# Designing a minibinder for a Chryseobacterium DUF5105 domain-containing protein

Target sequence: MRIFTTVLLGMFILCVQNFGAQTQTVKPEKVFGLYFNAFVQYDNTALAELNNYVSPFLGKENTYTMDQNEVFTKEVDQFTKNFLSNFPEEIAAQSQNEAKAFFTKMLGNFKNATYSIKNIKTIPNQQADNQNISEVSVEVAFKVPSKIAIPKFNDPKKISAEELKKYLKTTTKELVDADKKITVMQIFKLYQKKDGENIYYWNGGPEELVWKLYEFYFKNFNPDNK

Starting binder: DKFEKIMKKIQKKLIEEMEKQGFDPSQVFFVMLIFSPFIHFQVKREFYRKMGRGPFREFRREFFDDDDDDDDEDLDDEEIDEIVEEAMKLLKK

Folding the sequences together gives this model.
């Protein structure tokens, strides 16, 4: 009786340990959330959690290495530089802070996006035998201004720094006050990787989600006073 | 640098095309303010596609048997014109 009890307890401990390791899978909804938070919302905490999740099955400790705060800052600086390159150098230099404030708020409103997963559909991966893809159908929501001022400039090369700064301050305030909700449906692919009985989910190009979402976001600033 | 030069070239071509099609200066300013970030991401996307470059290039090669001979590619005038044309289509919708 004691020998039987000891053997049974030992087997139970081993079975529990094995089942615990095999059942520690992350749901595809959670994995999508990590990609969305990290890359759409520029969230370094989500990025770190995502790296911890993918590293064991991809065999690489830091799969996604870019600091998201630095990415956000560099994108704002690049947007600012690209925009101001259309103006005389002295005008651009005087408007640097106002242009940076505008693009900081514009990208800040983008990163405040929210989402709701509507469906997850599993399909075969045609490029990898016996592997599947989870297609996550997601509704993404943004807040945009209801109206945005159209400038009354006849020639960009003749605009004064005072006029440019005033316009940038006005449109930045419209971004601050943005409260119109817009939504778009996207499909995000989570490639499955089986490791024994475990299924892992990953995406090799998560920046594509950001680019598609920004295309949608921009279109809702393009209506001419509608 | 190379990205900055491409962005300047694309923005110049887009402005010229907008003026040719009768957009007024106020519309051009609005587009440059709002649309420039979209162009920025389009150029980054084309660089990733053309070079196979990115934080995940090694994983793509292991899984999809990709070639890596296109490291030195740049955006040529035809690819730049395609970006401008796509931008013009979006502006007309």
């Amino acid at each position: 009786m004691r020998i039987f009890t000891t053997v049974l307890l030992g087997m139970f401990i081993l079975c529990v340990q094995n089942f615990g390791a095999q059942t520690q899978t992350v749901k595809p909804e959670k994995v999508f959330g990590l990609y969305f938070n990290a890359f759409v919302q520029y969230d370094n905490t989500a990025l770190a959690e995502l790296n911890n999740y993918v590293s064991p099955f991809l065999g690489k400790e830091n799969t996604y290495t870019m600091d998201q705060n630095e990415v956000f800052t560099k994108e704002v600086d690049q947007f600012t530089k690209n925009f101001l390159s259309n103006f005389p150098e002295e005008i651009a230099a005087q408007s640097q802070n106002e242009a940076k404030a505008f693009f900081t708020k514009m990208l800040g409103n983008f990163k405040n996006a929210t989402y709701s997963i509507k469906n997850i559909k599993t399909i075969p991966n045609q490029q990898a035998d016996n592997q599947n893809i989870s297609e996550v159908s997601v509704e993404v929501a943004f807040k945009v201004p209801s109206k945005i001022a159209i400038p009354k400039f006849n020639d960009p090369k003749k605009i004064s720094a005072e006029e440019l700064k005033k316009y940038l301050k006005t449109t930045t305030k419209e971004l601050v006050d943005a409260d119109k909700k817009i939504t778009v449906m996207q499909i995000f692919k989570l490639y499955q990787k089986k490791d024994g009985e475990n299924i892992y989910y990953w995406n090799g190009g998560p920046e594509e989600l950001v680019w598609k979402l920004y295309e949608f976001y921009f279109k809702n600033f393009n209506p001419d006073n509608k | 640098d190379k990205f900055e030069k491409i962005m300047k070239k694309i923005q110049k071509k887009l402005i010229e095309e907008m003026e040719k099609q009768g957009f007024d200066p106020s519309q051009v300013f609005f587009v440059m303010l709002i649309f420039s970030p979209f162009i920025h991401f389009q150029v980054k996307r084309e660089f990733y596609r053309k070079m196979g470059r990115g934080p995940f290039r090694e994983f793509r090669r292991e899984f999809f048997d990709d070639d890596d001979d296109d490291d030195d590619e740049d955006l040529d005038d035809e690819e730049i014109d395609e970006i401008v044309e796509e931008a013009m289509k979006l502006l007309k919708k």

Every structure and every verdict on binding here is a computed prediction, and none has been measured.

## The second helix and its neighbours

Binder mutant Gln11Arg/Phe29Gln/Phe30Asn/Pro37Ile replaces a hydrogen bond donor to the target's Asn82 backbone and residues resting on its Phe87, Phe221 and Phe79, respectively. By the model, it is far less likely to bind than the starting design, which remains the parent sequence. No reliable pose emerges. Lost nonpolar packing is a plausible cause, but no single mutation can be blamed.

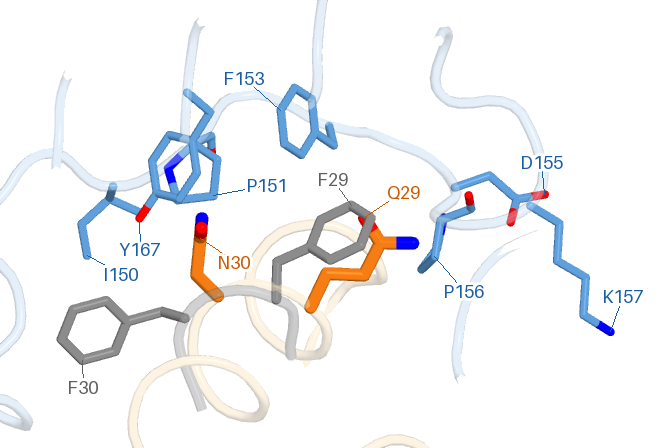
Phe29Gln and Phe30Asn are overlaid on the earlier pose near target Pro151, Phe153 and Tyr167, with old side chains gray, new ones orange and target residues blue. Dashes in these pictures mark polar contacts in a single prediction; the text follows the consensus of the predictions, so the two can differ.

Phe63Leu changes a third-helix residue with no stable target contact. The mutant scores level with the parent sequence and is set aside. Leucine finds no partner either.

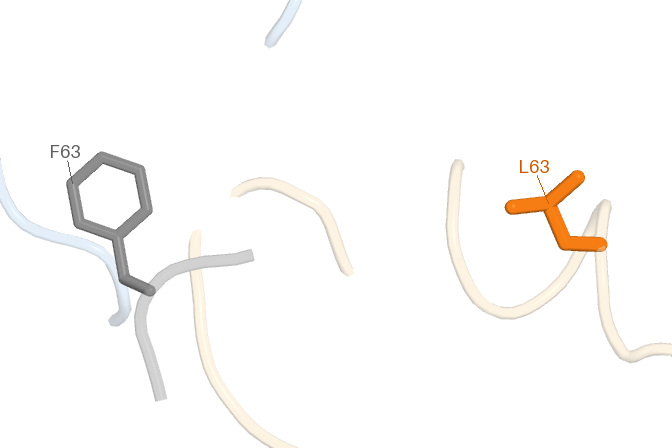
Phe63Leu is shown with the old binder laid onto the new pose and no target residue near enough to draw.

In Phe3Tyr/Ser36Ala/Phe38Leu/Lys44Arg, the old phenylalanines lie against target Gln78 (Phe3) and Glu215 and Phe218 (Phe38), while the others only graze the target. Predicted binding is essentially unchanged, and the parent sequence stays. Tyr3 adds a hydrogen bond to target Asn82 and Leu38 loses Phe218, changes that may be minor or may cancel.

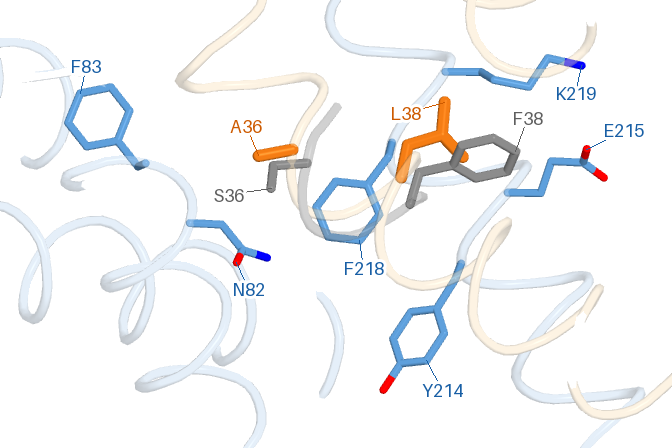
Phe38Leu and Ser36Ala appear with target Asn82, Phe83, Glu215 and Phe218.

Leu33Met alters a side chain nestled among the target's Phe83, Phe102, Phe103 and Tyr167. It scores about the same and is not kept. Methionine retains all but Phe103, suggesting that this aromatic pocket accepts another sizeable nonpolar chain.

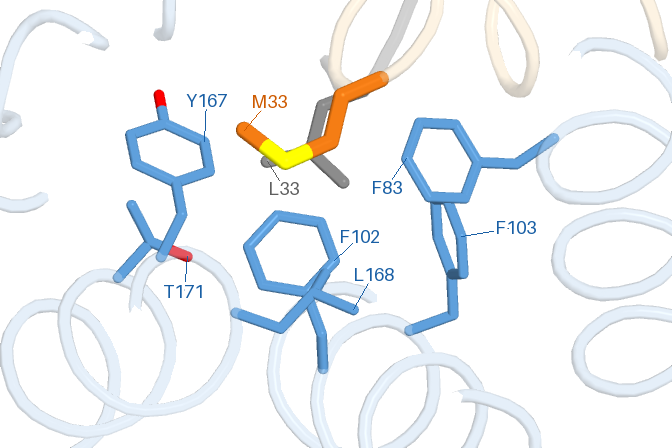
Leu33Met sits among target Phe83, Phe102, Phe103 and Tyr167.

Phe29Leu removes a ring that contacts target Phe87, Pro151, Phe153 and Pro156. The model finds this mutant more likely to bind, and it becomes the parent sequence. The pose shifts: Leu29 gives up Pro156 but reaches target Phe83 and Tyr167, and binder Leu33 gains target Leu168. The smaller side chain probably lets the helix settle more snugly.

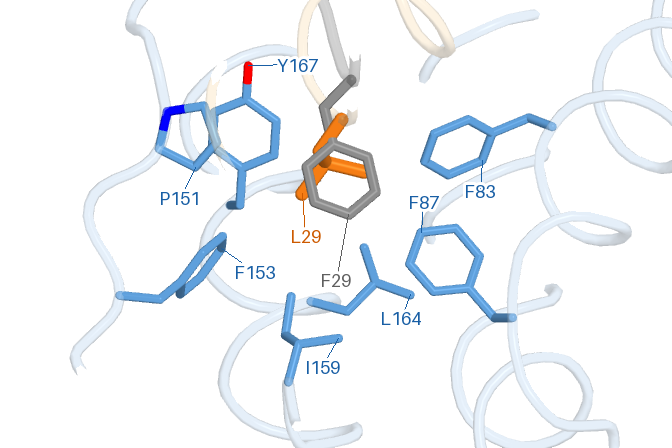
Phe29Leu is shown beside target Phe83, Phe87, Phe153 and Tyr167.

## Along the second and third helices

Phe38Tyr/Phe41Met/Arg60Met/Phe63Val replaces rings touching target Phe218 (Phe38 and Phe41) and now Trp211 (Phe63), plus an arginine that brushes Met66. The mutant scores alongside the parent sequence, which stands. Met41 still meets target Glu75, Phe79 and Tyr214, while Tyr38 reaches Lys219 and Val63 loses contact. These particular rings appear replaceable.

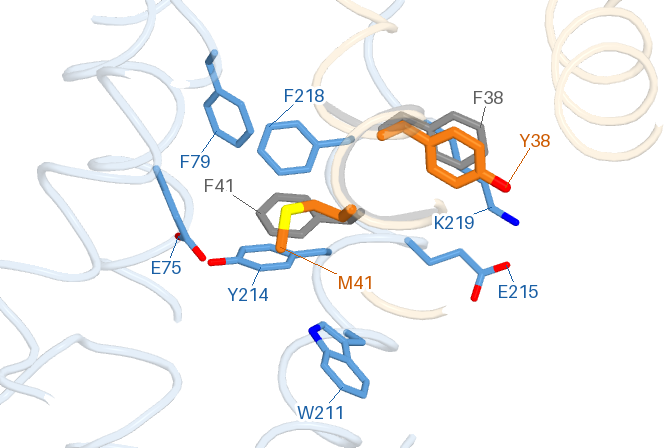
Phe41Met and Phe38Tyr face target Phe79, Tyr214, Glu215 and Lys219.

Phe59Met changes a residue lying against target Glu207. Binding is predicted to be about as likely as before, so the mutation is dropped. Methionine meets target Thr63 and Trp202 instead, apparently an even trade.

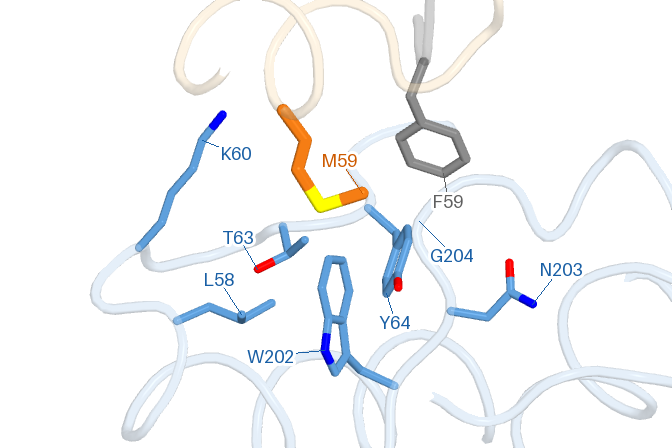
Phe59Met is drawn near target Thr63 and Trp202, with the old binder laid onto the new pose.

Phe3Ile/Glu4Lys/Gln42Glu/Tyr48Pro alters, in order, packing on target Gln78, a salt bridge to Lys81, a glancing contact with Glu215 and packing on Trp211. It scores far below the parent sequence and is discarded. In the shifted pose, Ile3 loses contact, the salt bridge is gone and Glu42 lies near the similarly charged Glu215. Pro48 still touches Trp211 but may distort its helix. Any of these could contribute.

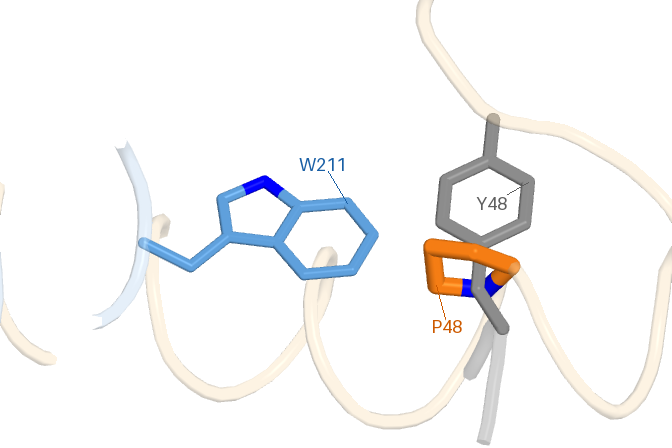
Tyr48Pro is shown against target Trp211.

## The target loop and the aromatic surface beside it

Phe30His replaces a ring packed against target Ile148, Ile150 and Pro223. This mutant is more likely to bind, by the model, and takes over as the parent sequence. As the pose adjusts, histidine keeps both isoleucines, adds target Pro151 and forms a hydrogen bond to Tyr167. A ring that can both pack and pair with a hydroxyl seems well suited to this spot.

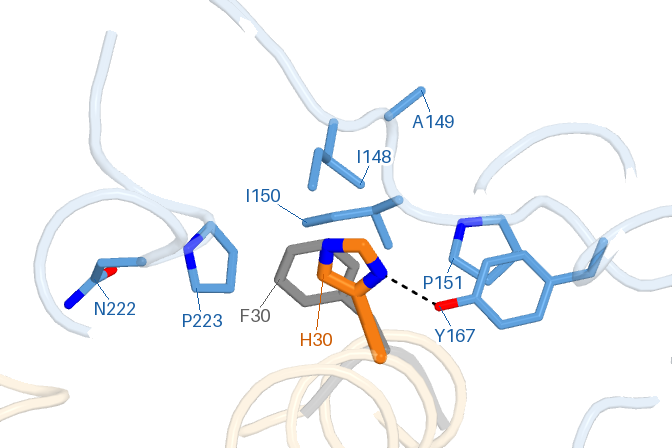
Phe30His lies among target Ile148, Ile150, Pro151 and Tyr167.

Phe3Tyr/Leu33Met/Ser36Asp/Glu62Ala combines changes at the target Gln78 contact, the aromatic pocket, a serine without a steady partner and a salt bridge to target Lys60. It scores below the parent sequence and is rejected. The bridge disappears, Met33 misses target Phe103 and Leu168, and Asp36 brushes Phe83. Tyr3 and Met33 were tolerated earlier, so suspicion falls on the lost bridge or on a charge placed beside an aromatic surface, though neither is isolated.

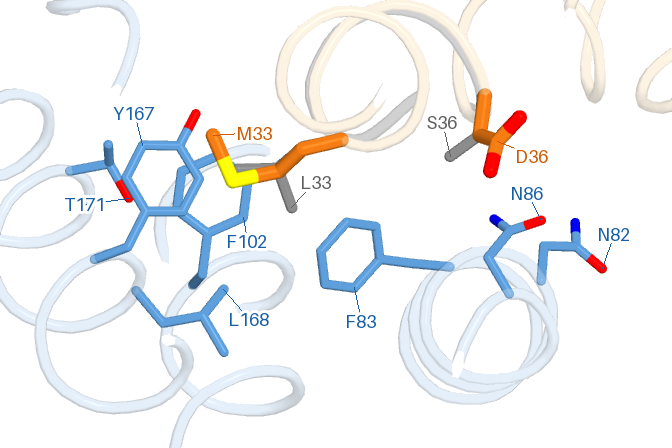
Leu33Met and Ser36Asp appear with target Asn82, Phe83, Phe102 and Tyr167.

Phe38Asp puts an acid in place of the ring on target Glu215 and Phe218. The prediction hardly moves, and the parent sequence is retained. Aspartate forms a salt bridge with target Lys219, which may offset the lost packing.

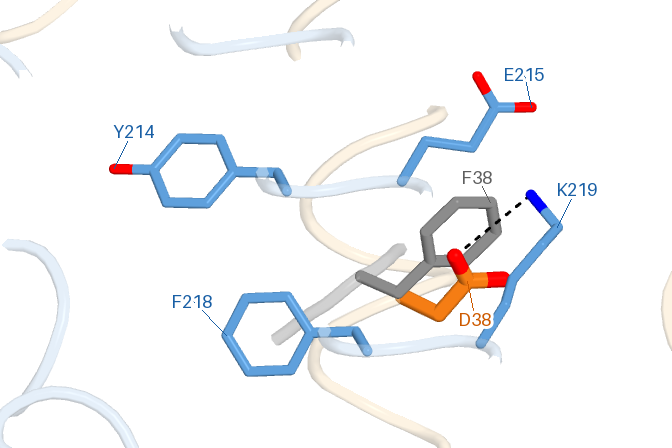
Phe38Asp is shown near target Glu215, Phe218 and Lys219.

In Pro37Val/Lys44His/Arg45Lys/Glu62Gln, the old proline contacts target Phe79, Phe103, Met106 and Tyr214, and the others form salt bridges to Glu75, Glu208 and Lys60, respectively. The model rates this mutant far less likely to bind, and it is abandoned. The pose moves, those bridges vanish, and Val37 exchanges Met106 and Tyr214 for Phe218. Lost charge pairing and altered packing could both matter.

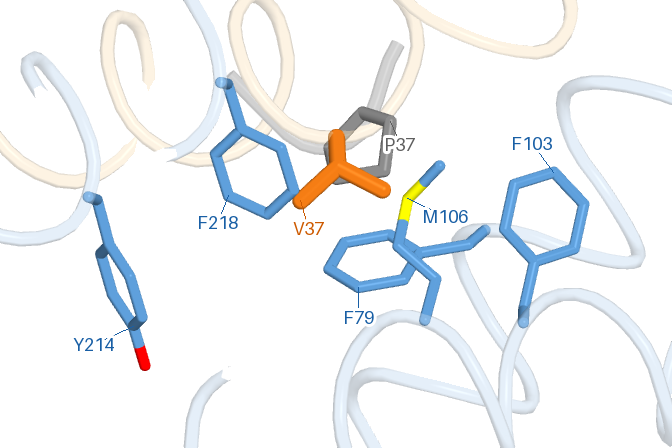
Pro37Val sits among target Phe79, Phe103, Met106 and Phe218.

Phe38Tyr, by itself, adds a hydroxyl to the ring touching target Glu215 and Phe218. It scores on a par with the parent sequence and is not adopted. Tyrosine keeps only Phe218, further evidence of a permissive position.

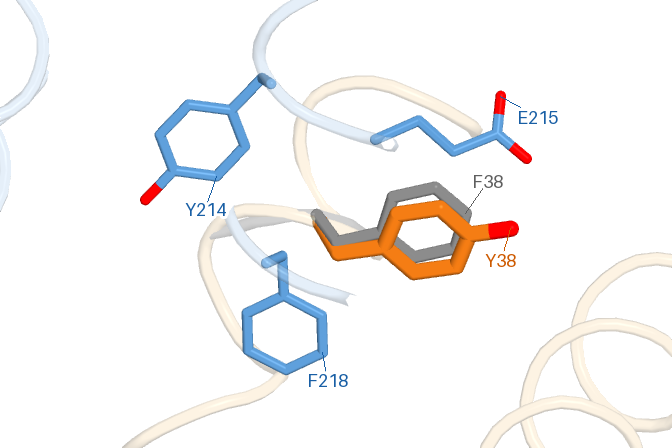
Phe38Tyr appears beside target Tyr214, Glu215 and Phe218.

Leu29Val/Leu33Pro/Tyr48Phe/Glu58Trp changes both leucines on the target's aromatic surface, the Trp211 contact, and a glutamate near target Tyr64 and Glu207. The mutant falls far below the parent sequence, which is kept. No dependable pose is found. Proline at 33 would remove both pocket-filling bulk and a helical hydrogen bond, making it a likely but unproven cause.

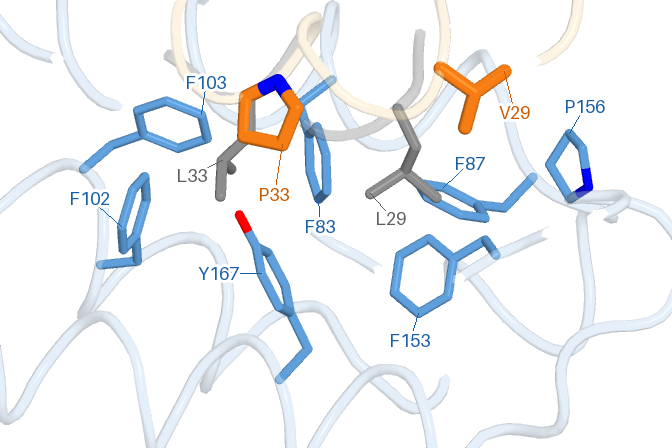
Leu33Pro and Leu29Val are shown with target Phe83, Phe87, Phe102 and Phe153.

## Peripheral contacts and central packing

In Leu29Ile/Arg45Lys/Asp67Glu/Lys93Gln, the old leucine touches target Phe87, Phe153 and Tyr167, and the arginine pairs with Glu208 and rests on Trp211; the others make little or no contact. The mutant scores above the parent sequence and replaces it. Ile29 trades Tyr167 for target Phe83, while Lys45 keeps Trp211 and pairs with Glu215. Either could help, but the gain belongs to the set, especially as Lys45 also appeared in a much poorer mutant.

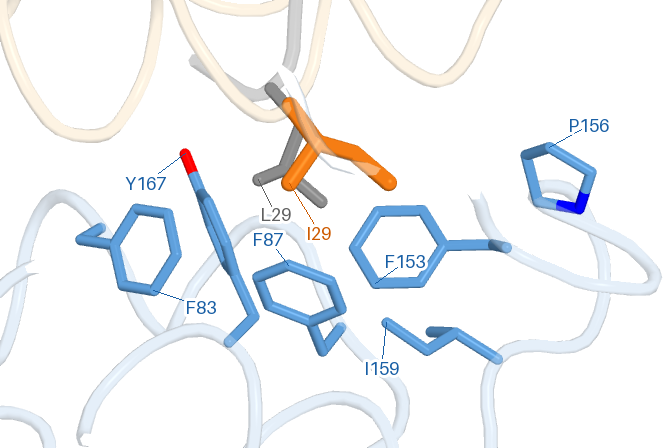
Leu29Ile faces target Phe83, Phe87 and Phe153.

Glu4Asn removes the acid paired with target Lys81. The model sees little difference, so the parent sequence stays. Asparagine still rests on Lys81 and gains a hydrogen bond to target Gln78, perhaps compensating for the salt bridge.

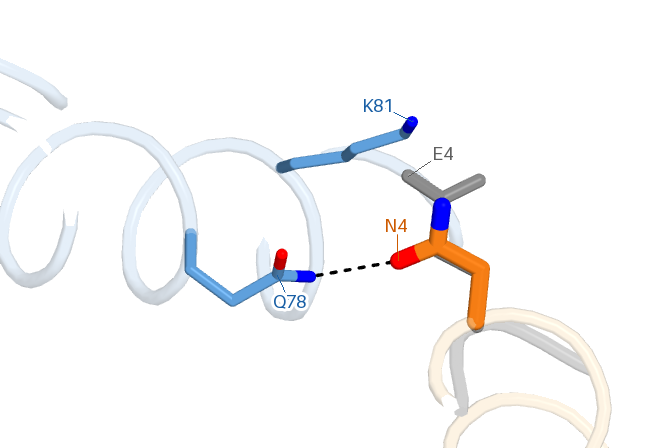
Glu4Asn is drawn with target Gln78 and Lys81.

Ile15Val/Leu33Ala/Glu58Lys/Phe59Leu shortens the pocket leucine and changes residues lying loosely near target Asn86 (Ile15), Glu207 (Glu58) and Tyr64 (Phe59). It is predicted to be less likely to bind and is dropped. Ala33 no longer reaches target Phe103, Leu168 or Thr171. An underfilled pocket is a reasonable explanation, although the other mutations may contribute.

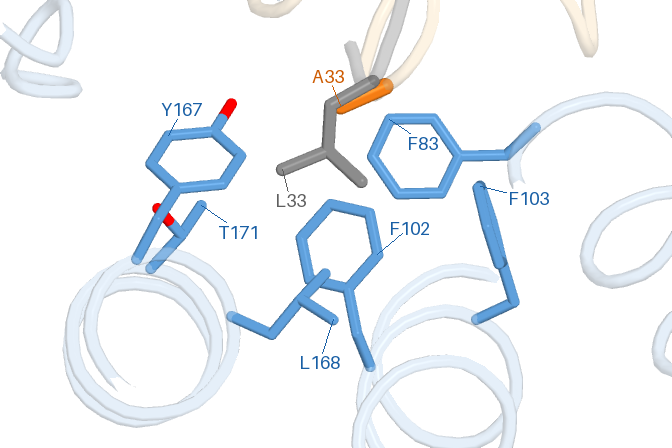
Leu33Ala is shown among target Phe83, Phe102, Phe103, Leu168 and Thr171.

Pro37Met lengthens the residue seated against target Phe79, Phe103, Met106 and Phe218. This mutant scores below the parent sequence and is not carried forward. Methionine adds target Leu107 and Tyr214, but the pose shifts, costing the binder its Gln11 hydrogen bond to target Ser85 and its Ile29 contact with target Phe83. The longer chain probably displaces the helix, so extra local contact need not help.

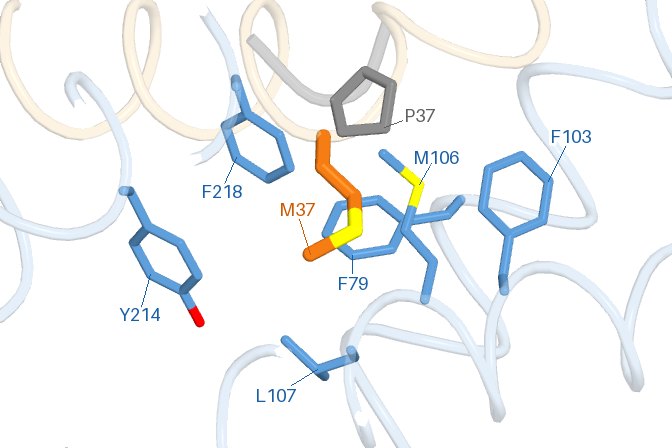
Pro37Met lies among target Phe79, Phe103, Met106, Leu107 and Tyr214.

## What the target favors

The best design carries Phe29Ile/Phe30His/Arg45Lys/Asp67Glu/Lys93Gln. It has a confidently predicted interface and, by the model, is far more likely to bind than the starting binder.

Final sequence: DKFEKIMKKIQKKLIEEMEKQGFDPSQVIHVMLIFSPFIHFQVKKEFYRKMGRGPFREFRREFFDDEDDDDDEDLDDEEIDEIVEEAMKLLKQ

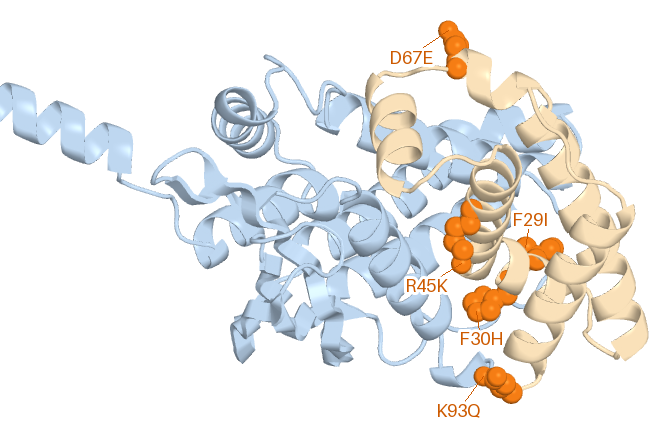
The final complex shows the target in pale blue, the binder in pale orange and the side chains changed from the start as orange spheres.

The predictions favor a second helix that fits closely against the target's aromatic surface. Binder position 29 prefers leucine or isoleucine to phenylalanine near target Phe87 and Phe153. Position 30 favors histidine, which packs against the target's Ile148–Pro151 loop and hydrogen bonds to Tyr167. Position 33 suits leucine, with methionine tolerated, and position 37 is best left as proline: every mutant replacing it scores lower, although only methionine is tested alone.

Around this core, the best model pairs binder Glu4, Lys44 and Lys45 with target Lys81, Glu75 and Glu215, respectively, while binder Phe41 and Tyr48 cover target Phe79 and Trp211. Binder positions 4, 38, 59 and 63 tolerate the single substitutions tried. The predictions argue against a long side chain at 37 and, less firmly because the mutations come in groups, against shrinking 33, adding helical prolines, removing several salt bridges together or bringing like charges close.